# Nanobody mutations against a DUF4258 domain-containing protein

The target was a DUF4258 domain-containing protein from Saganbacteria.

Target sequence, possibly a single domain: MLVYHPHAEKQLTERGIAKAEVERVINKPHQVLTTGIPGRQVAQKILSKGGKRFLYRVVYAIENTTKIVITAYRTSKIKKYLREVYNEG

Starting nanobody, numbered sequentially along the chain: EVQLQESGGGLVQAGGSLRLSCAASGRTGIIEFMGWFRQAPGKEREFVAEISSDGSYTYYADSVKGRFTISRDNAKNTVYLQMNSLKPEDTAVYYCAALGVEDIYYDYWGQGTQVTVSS

Structure prediction before any mutation:
Amino acid sequence: MLVYHPHAEKQLTERGIAKAEVERVINKPHQVLTTGIPGRQVAQKILSKGGKRFLYRVVYAIENTTKIVITAYRTSKIKKYLREVYNEG
Amino acid sequence: EVQLQESGGGLVQAGGSLRLSCAASGRTGIIEFMGWFRQAPGKEREFVAEISSDGSYTYYADSVKGRFTISRDNAKNTVYLQMNSLKPEDTAVYYCAALGVEDIYYDYWGQGTQVTVSS
Repeated sequence: MLVYHPHAEKQLTERGIAKAEVERVINKPHQVLTTGIPGRQVAQKILSKGGKRFLYRVVYAIENTTKIVITAYRTSKIKKYLREVYNEG
Repeated sequence: EVQLQESGGGLVQAGGSLRLSCAASGRTGIIEFMGWFRQAPGKEREFVAEISSDGSYTYYADSVKGRFTISRDNAKNTVYLQMNSLKPEDTAVYYCAALGVEDIYYDYWGQGTQVTVSS
């Protein structure tokens, strides 16, 4: 079950990210990353929008079986994302 | 770039209270979360609490729930950690940290402030 924190609702609106896009990312991510904060995860996926590729990231917490979306964003800086995932600096 | 400066650390008796402050300066508009971490001697740094830039989301480590409260003053770009019912186990260097809007790890860190809780 997917629930949106009020902060996430605000950020999605401000960033022009549809809940349908969030669902695509969180339900079938390319990767799921941990953040060093207990119970918080990041689902990420490369999606096309307007003929361009973007990395979408959805930050969520898990409470029992419920995923609580805390925030989401998208970036065209896909190369930076690859360094963060594969090279670990 | 973002700069963070902690203050408010010190020596306090068990059961006492202390309030930490963290002032953010520089490009503060890129900050989505600010938080507190702590590191005791011989241990790894651990998460304590965080707050979103709009103040609506807070999250606490289980070890501090009900005792610590994170808050912020957006007009001053300052985040606070109110620490109540302090225990010797809370003794650590406390670091303020900030997470930018396109980051997944806390990348901006203060210098740390010592908190010592005596029995």

All structures and binding outcomes described here were predicted by computation, not measured.

## Y57P/I104F

Y57P/I104F ranked far below the starting design, and its complex could not be modelled reliably. In the nanobody's CDR2, Tyr57 had lain against target His5 and Ile70, while Ile104 in CDR3 had met target Val42 and Arg57. Proline removed an aromatic surface and phenylalanine added bulk; either could have been responsible.

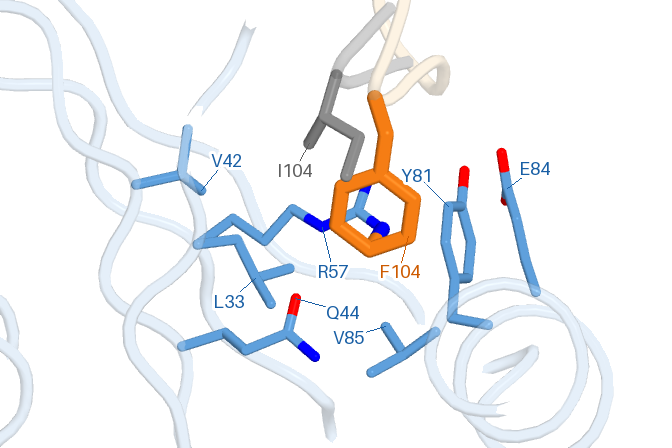
I104F beside target Val42 and Arg57, with the old side chain gray, the new one orange and target residues blue. These views use one predicted model apiece and draw its polar contacts as dashes; the description keeps to bonds found in a majority of the models.

## D54R/S56G

D54R/S56G underperformed the starting design in silico. CDR2 Asp54 had hydrogen-bonded to target His7 and formed a salt bridge with target Lys10. Arginine kept no stable contact, plausibly because the lysine repelled it. The binder's position 56 remained marginal as glycine.

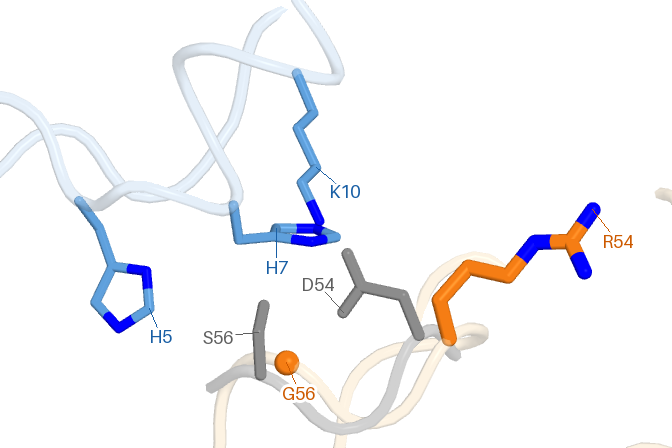
D54R/S56G near target His5, His7 and Lys10.

## Y57R/I104V

Y57R/I104V was predicted to be very damaging, and no dependable binding mode emerged. Arginine put a flexible, charged chain where the binder's Tyr57 had covered target His5 and Ile70, while valine shortened the side chain facing target Val42.

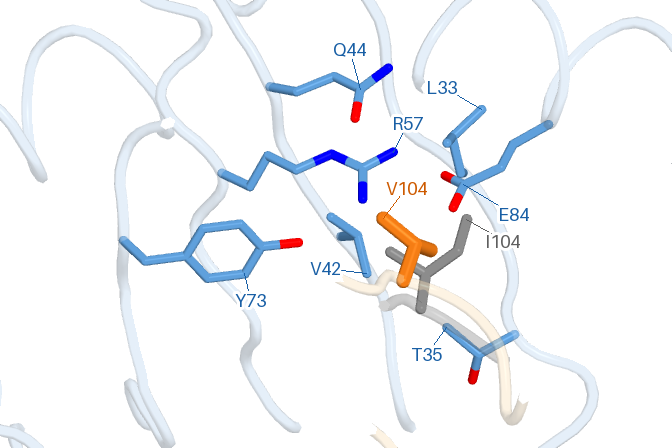
I104V among target Leu33, Val42 and Arg57.

## E50R/S52N/Y59N/Y105F

This design ranked much worse than the starting sequence, with its placement unresolved. CDR2 Glu50 had formed a salt bridge with target Arg40, so charge reversal was a plausible cause. However, the binder's Ser52 and Tyr59, which had touched target His7 and Ile37 respectively, changed too, as did its peripheral Tyr105.

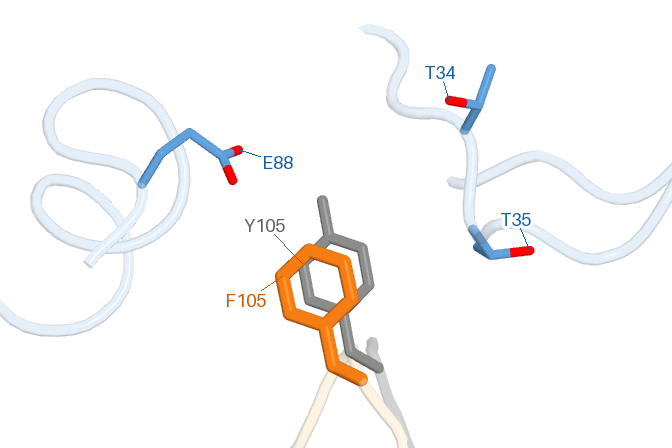
Y105F, laid onto the earlier design's pose, near target Thr34, Thr35 and Glu88.

## F33I/E50Y/S52T/L99F

These mutations were expected to hurt binding, and the modelled orientation was uncertain. The binder lost the acid that paired with target Arg40 and the CDR1 ring that rested on target Ile70 and Thr71. Neither loss could be separated from the mutations at its Ser52 and Leu99.

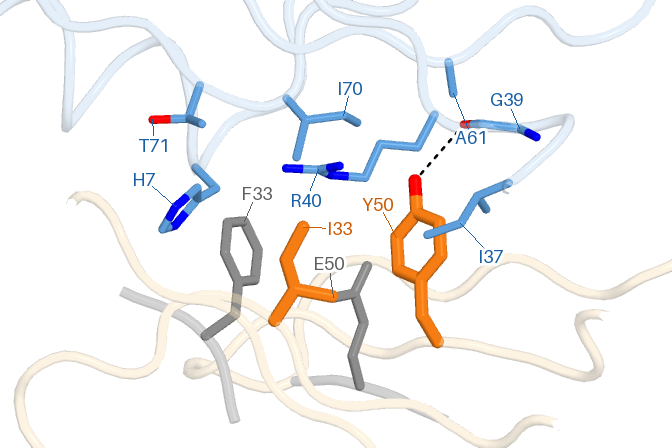
E50Y and F33I with target Arg40, Ile70 and Thr71.

## S52E/Y57G/I104G/Y106G

The design ranked lower than the starting nanobody and yielded no trustworthy complex. The glycines stripped away side chains that had covered target His5, Ile70, Val42, Arg57 and Ile37, and probably loosened the loops. Glutamate also replaced a small serine beside target His7.

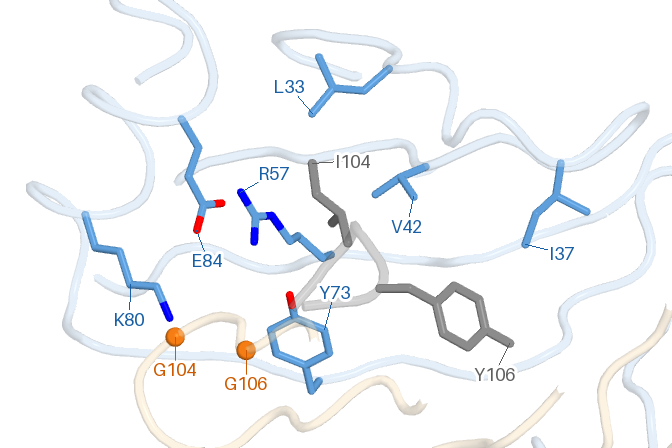
I104G and Y106G, laid onto the earlier design's pose, near target Ile37, Val42 and Arg57.

## Y57H/Y59R/L99I/I104R

This combination underperformed by a wide margin in silico, leaving the binding geometry undetermined. The binder's Tyr59 had contacted target Ile37 and hydrogen-bonded to the backbone of target Pro38. Arginines at binder positions 59 and 104 may have been repelled by target Arg40 and Arg57, although no mutation was isolated.

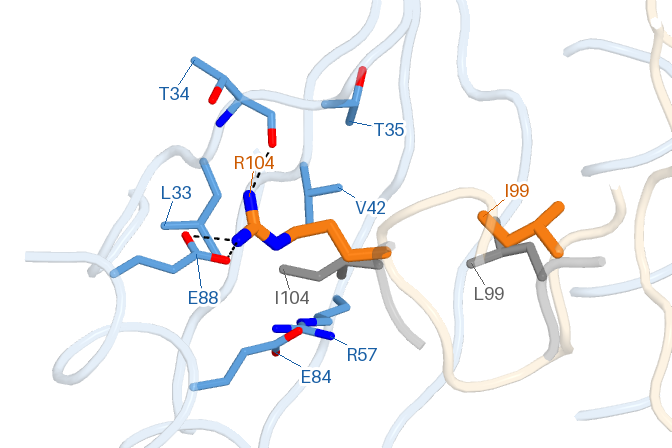
I104R and L99I, with target Leu33, Val42, Arg57 and Glu84.

## E50V/D54Q/Y59L/V101F

A large drop in rank followed these mutations, and the nanobody could not be placed with confidence. Neutralizing CDR2 Glu50 and Asp54 removed the partners of target Arg40 and Lys10, a likely cost. The binder also lost the Tyr59 hydroxyl and gained bulk at Val101, which had only grazed target Arg15.

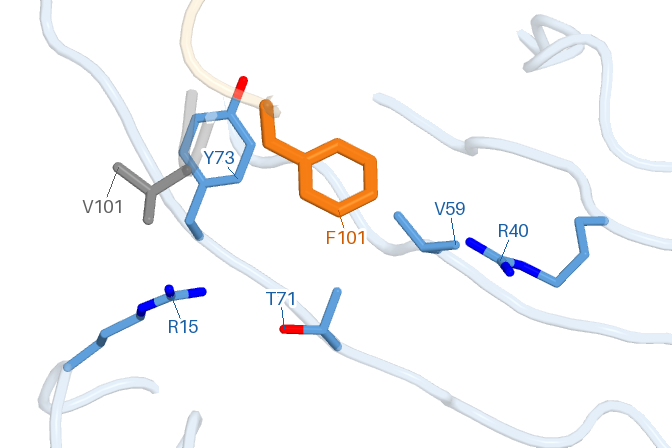
V101F near target Arg15, Thr71 and Tyr73.

## I30S/I104V

I30S/I104V was predicted to be tolerated, ranking about level with the starting design, which was retained. CDR1 position 30 made no lasting contact with either side chain. Binder Val104 kept its contact with target Arg57 and exchanged target Val42 for Leu33, while binder Tyr106 left target Ile37. This tolerance suggested that Y57R had been the main liability in Y57R/I104V.

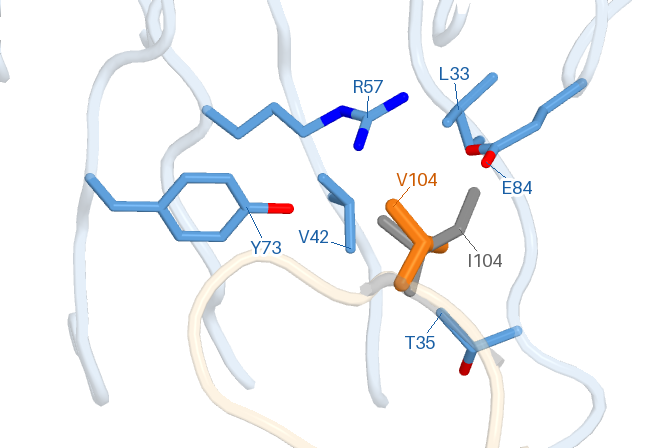
I104V with target Leu33, Val42 and Arg57.

## E50D/Y59S

E50D/Y59S outperformed the starting design in silico and became the running best. Binder Asp50 preserved the salt bridge with target Arg40, and Ser59 hydrogen-bonded to the same arginine in place of the tyrosine's contacts with target Ile37 and Pro38. The shorter polar pair may have accommodated Arg40 better, even though binder Asp54 lost its salt bridge with target Lys10.

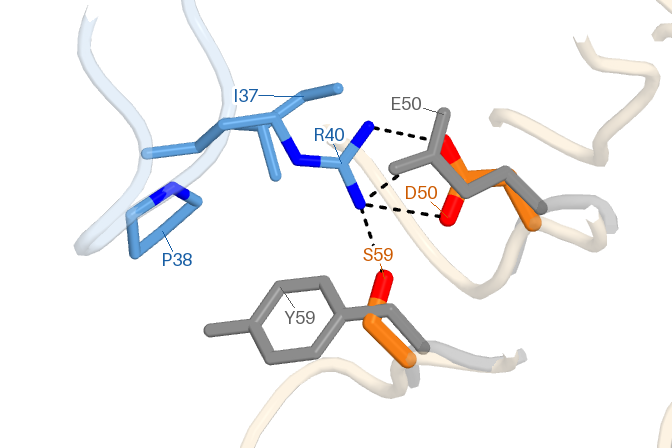
Y59S and E50D beside target Ile37, Pro38 and Arg40.

## F33W/Y105T

F33W/Y105T ranked worse than the running best. Binder Trp33 still met target Ile70 and also reached target Arg40, but neighboring binder Glu32 lost its hydrogen bond to target Thr71, possibly displaced by the larger ring. In CDR3, Thr105 gave up the tyrosine's contact with target Thr35.

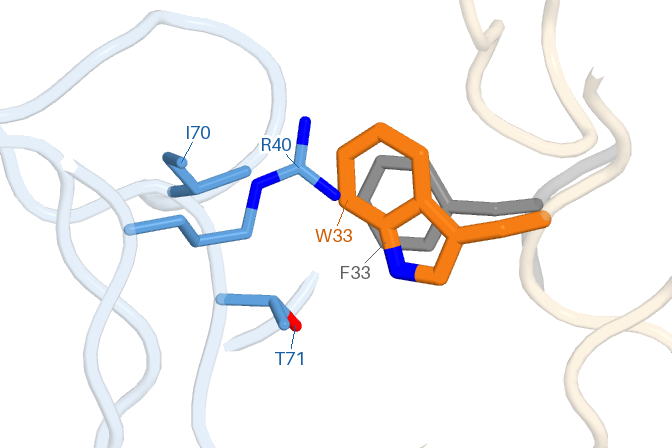
F33W among target Arg40, Ile70 and Thr71.

## S56Q/Y57S/E102Q/Y106F

These mutations were expected to hurt considerably relative to the running best, and gave no reliable complex. Serine removed the binder's Tyr57 ring from target His5 and Ile70. CDR3 Glu102, which had engaged target Tyr73 and Tyr81, lost its charge. The binder's Ser56 and Tyr106 had made only glancing contacts.

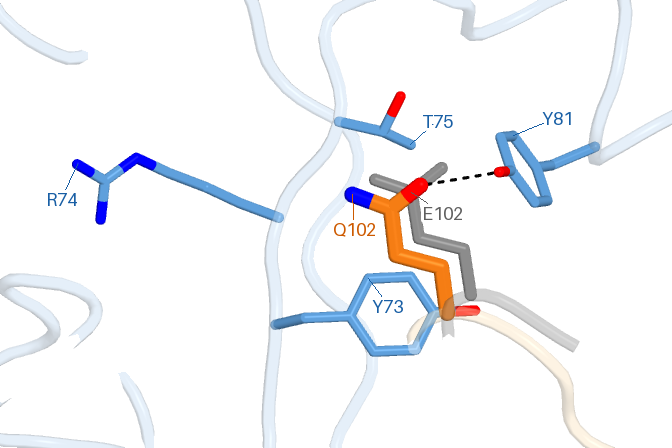
E102Q near target Tyr73, Thr75 and Tyr81.

## Y57W/I104V

Y57W/I104V left the rank essentially unchanged and was not carried forward. Binder Trp57 retained target His5 and Ile70 and extended to Arg40 and Ala61, while binder Val104 kept the isoleucine's contacts. A large aromatic residue therefore seemed acceptable at position 57, although the wider coverage brought no evident gain.

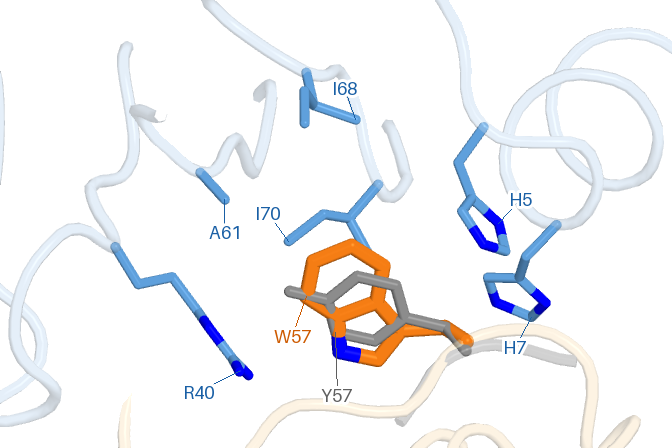
Y57W with target His5, Arg40, Ala61 and Ile70.

## L99F/G100S/V101P/I104A

This set of CDR3 mutations was predicted to be advantageous and became the running best. Binder Phe99 and Pro101 both settled against target Tyr73, which binder Glu102 released. Ser100 made no persistent contact, and Ala104 only brushed target Arg57. Ring contacts with the tyrosine and a stiffer loop may have outweighed the lost isoleucine, but individual contributions were not resolved.

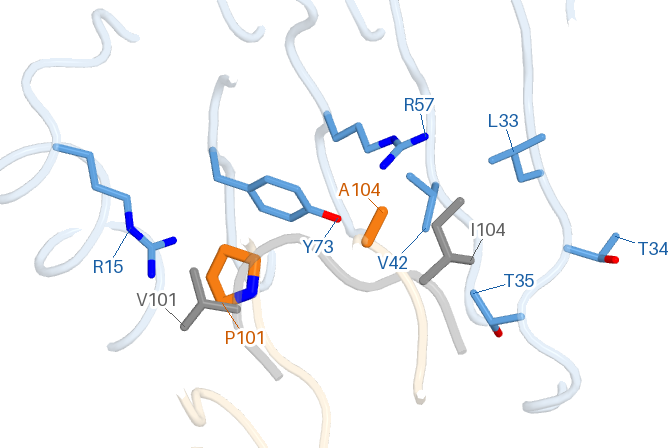
I104A and V101P with target Leu33, Arg57 and Tyr73.

## E32R/Y105R

E32R/Y105R ranked far lower than the running best, without a credible binding mode. CDR1 Glu32 had hydrogen-bonded to target His7 and Thr71, touched target Gln11 and formed a salt bridge with target Arg15. Because binder Tyr105 had no stable contact at this stage, charge reversal at position 32 was the likelier cause.

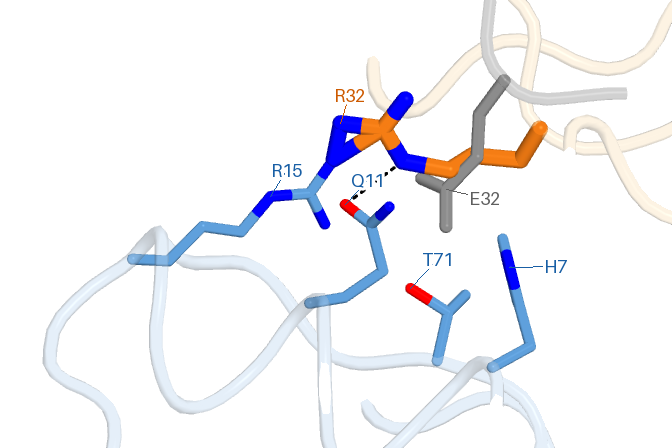
E32R facing target His7, Gln11, Arg15 and Thr71.

## S56W/D107N

S56W/D107N was expected to help binding, and both mutations were carried forward. CDR2 Ser56 had only skimmed target His5 and His7, whereas tryptophan lay across target Pro6, His7 and Lys10. The binder's position 107 stayed out of steady contact, so the indole's broad surface probably supplied the gain.

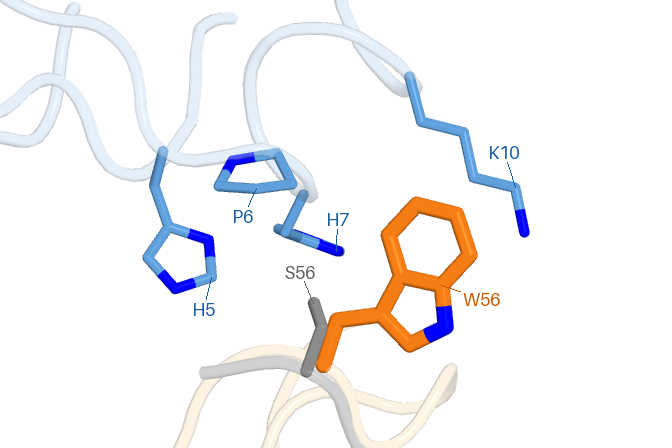
S56W against target His5, Pro6, His7 and Lys10.

## E32P/S52N

Relative to the running best, E32P/S52N was predicted to be severely damaging, and its position on the target was uncertain. Proline could not reproduce the side-chain hydrogen bonds or salt bridge of binder Glu32. Asparagine may also have crowded target His7, where binder Ser52 had fitted.

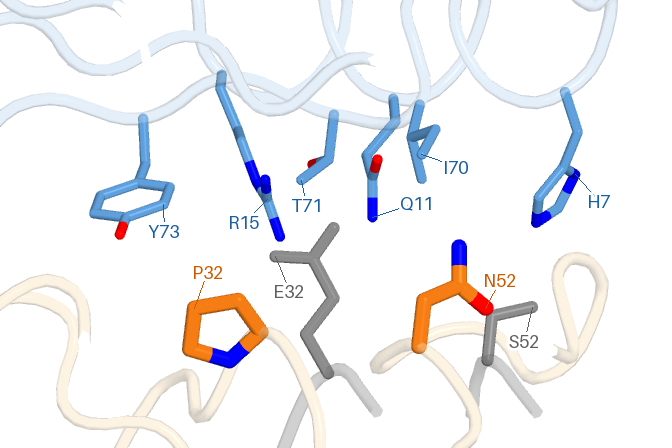
E32P/S52N near target His7, Gln11, Arg15 and Thr71.

## G29S/E102P

G29S/E102P ranked higher than the running best and replaced it. Binder Glu102 had by then only grazed target Lys80. Proline instead nestled against target Tyr73, Thr75 and Tyr81, and its backbone hydrogen-bonded to target Arg57. These contacts apparently outweighed the loss of those between binder Pro101 and target Arg15, and binder Asp103 and target Lys80. CDR1 Ser29, like the glycine before it, made no lasting contact.

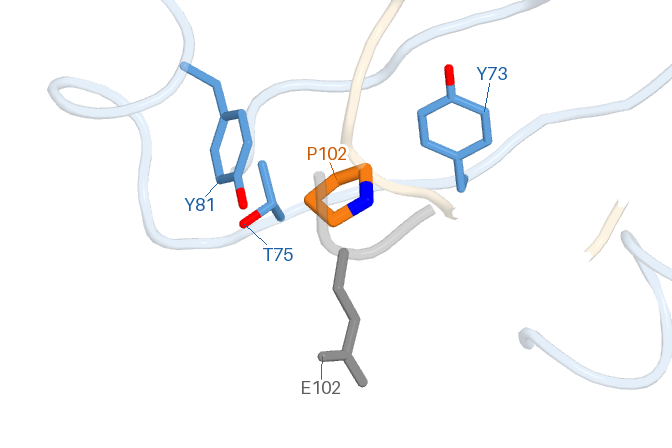
E102P against target Tyr73, Thr75 and Tyr81.

## Final design and target preferences

The best design carried G29S/E50D/S56W/Y59S/L99F/G100S/V101P/E102P/I104A/D107N. It ranked far above the starting nanobody, with a confidently modelled interface.

Final sequence: EVQLQESGGGLVQAGGSLRLSCAASGRTSIIEFMGWFRQAPGKEREFVADISSDGWYTSYADSVKGRFTISRDNAKNTVYLQMNSLKPEDTAVYYCAAFSPPDAYYNYWGQGTQVTVSS

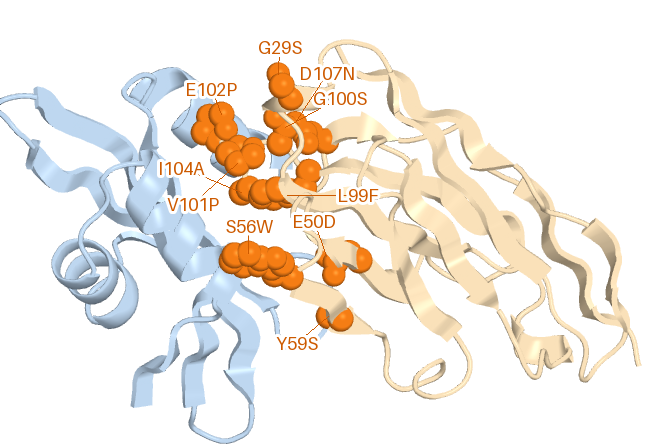
The final complex, with the target pale blue, the binder pale orange and side chains that differ from the start as orange spheres.

The predictions favored acidic binder residues opposite the target's basic ones: Glu32 for Arg15, Asp50 with neighboring Ser59 for Arg40, and Asp54 for Lys10, whose salt bridge was present again in the final model. They also favored aromatic side chains over the target's His5 to Lys10 stretch and its Ile70 and Thr71, supplied by binder Trp56, Tyr57 and Phe33, with a small Ser52 beside target His7. Around target Tyr73, the preferred CDR3 presented the rings of Phe99, Pro101 and Pro102, while position 104 could be small. Binder Phe37, Phe47 and Tyr106 covered target Ile37.

The predictions argued against removing or reversing the binder's charges at positions 32, 50 and 54, replacing Tyr57 with anything but a large aromatic residue, and introducing arginine near this basic surface. Because every design combined mutations, these preferences remained inferences about individual positions.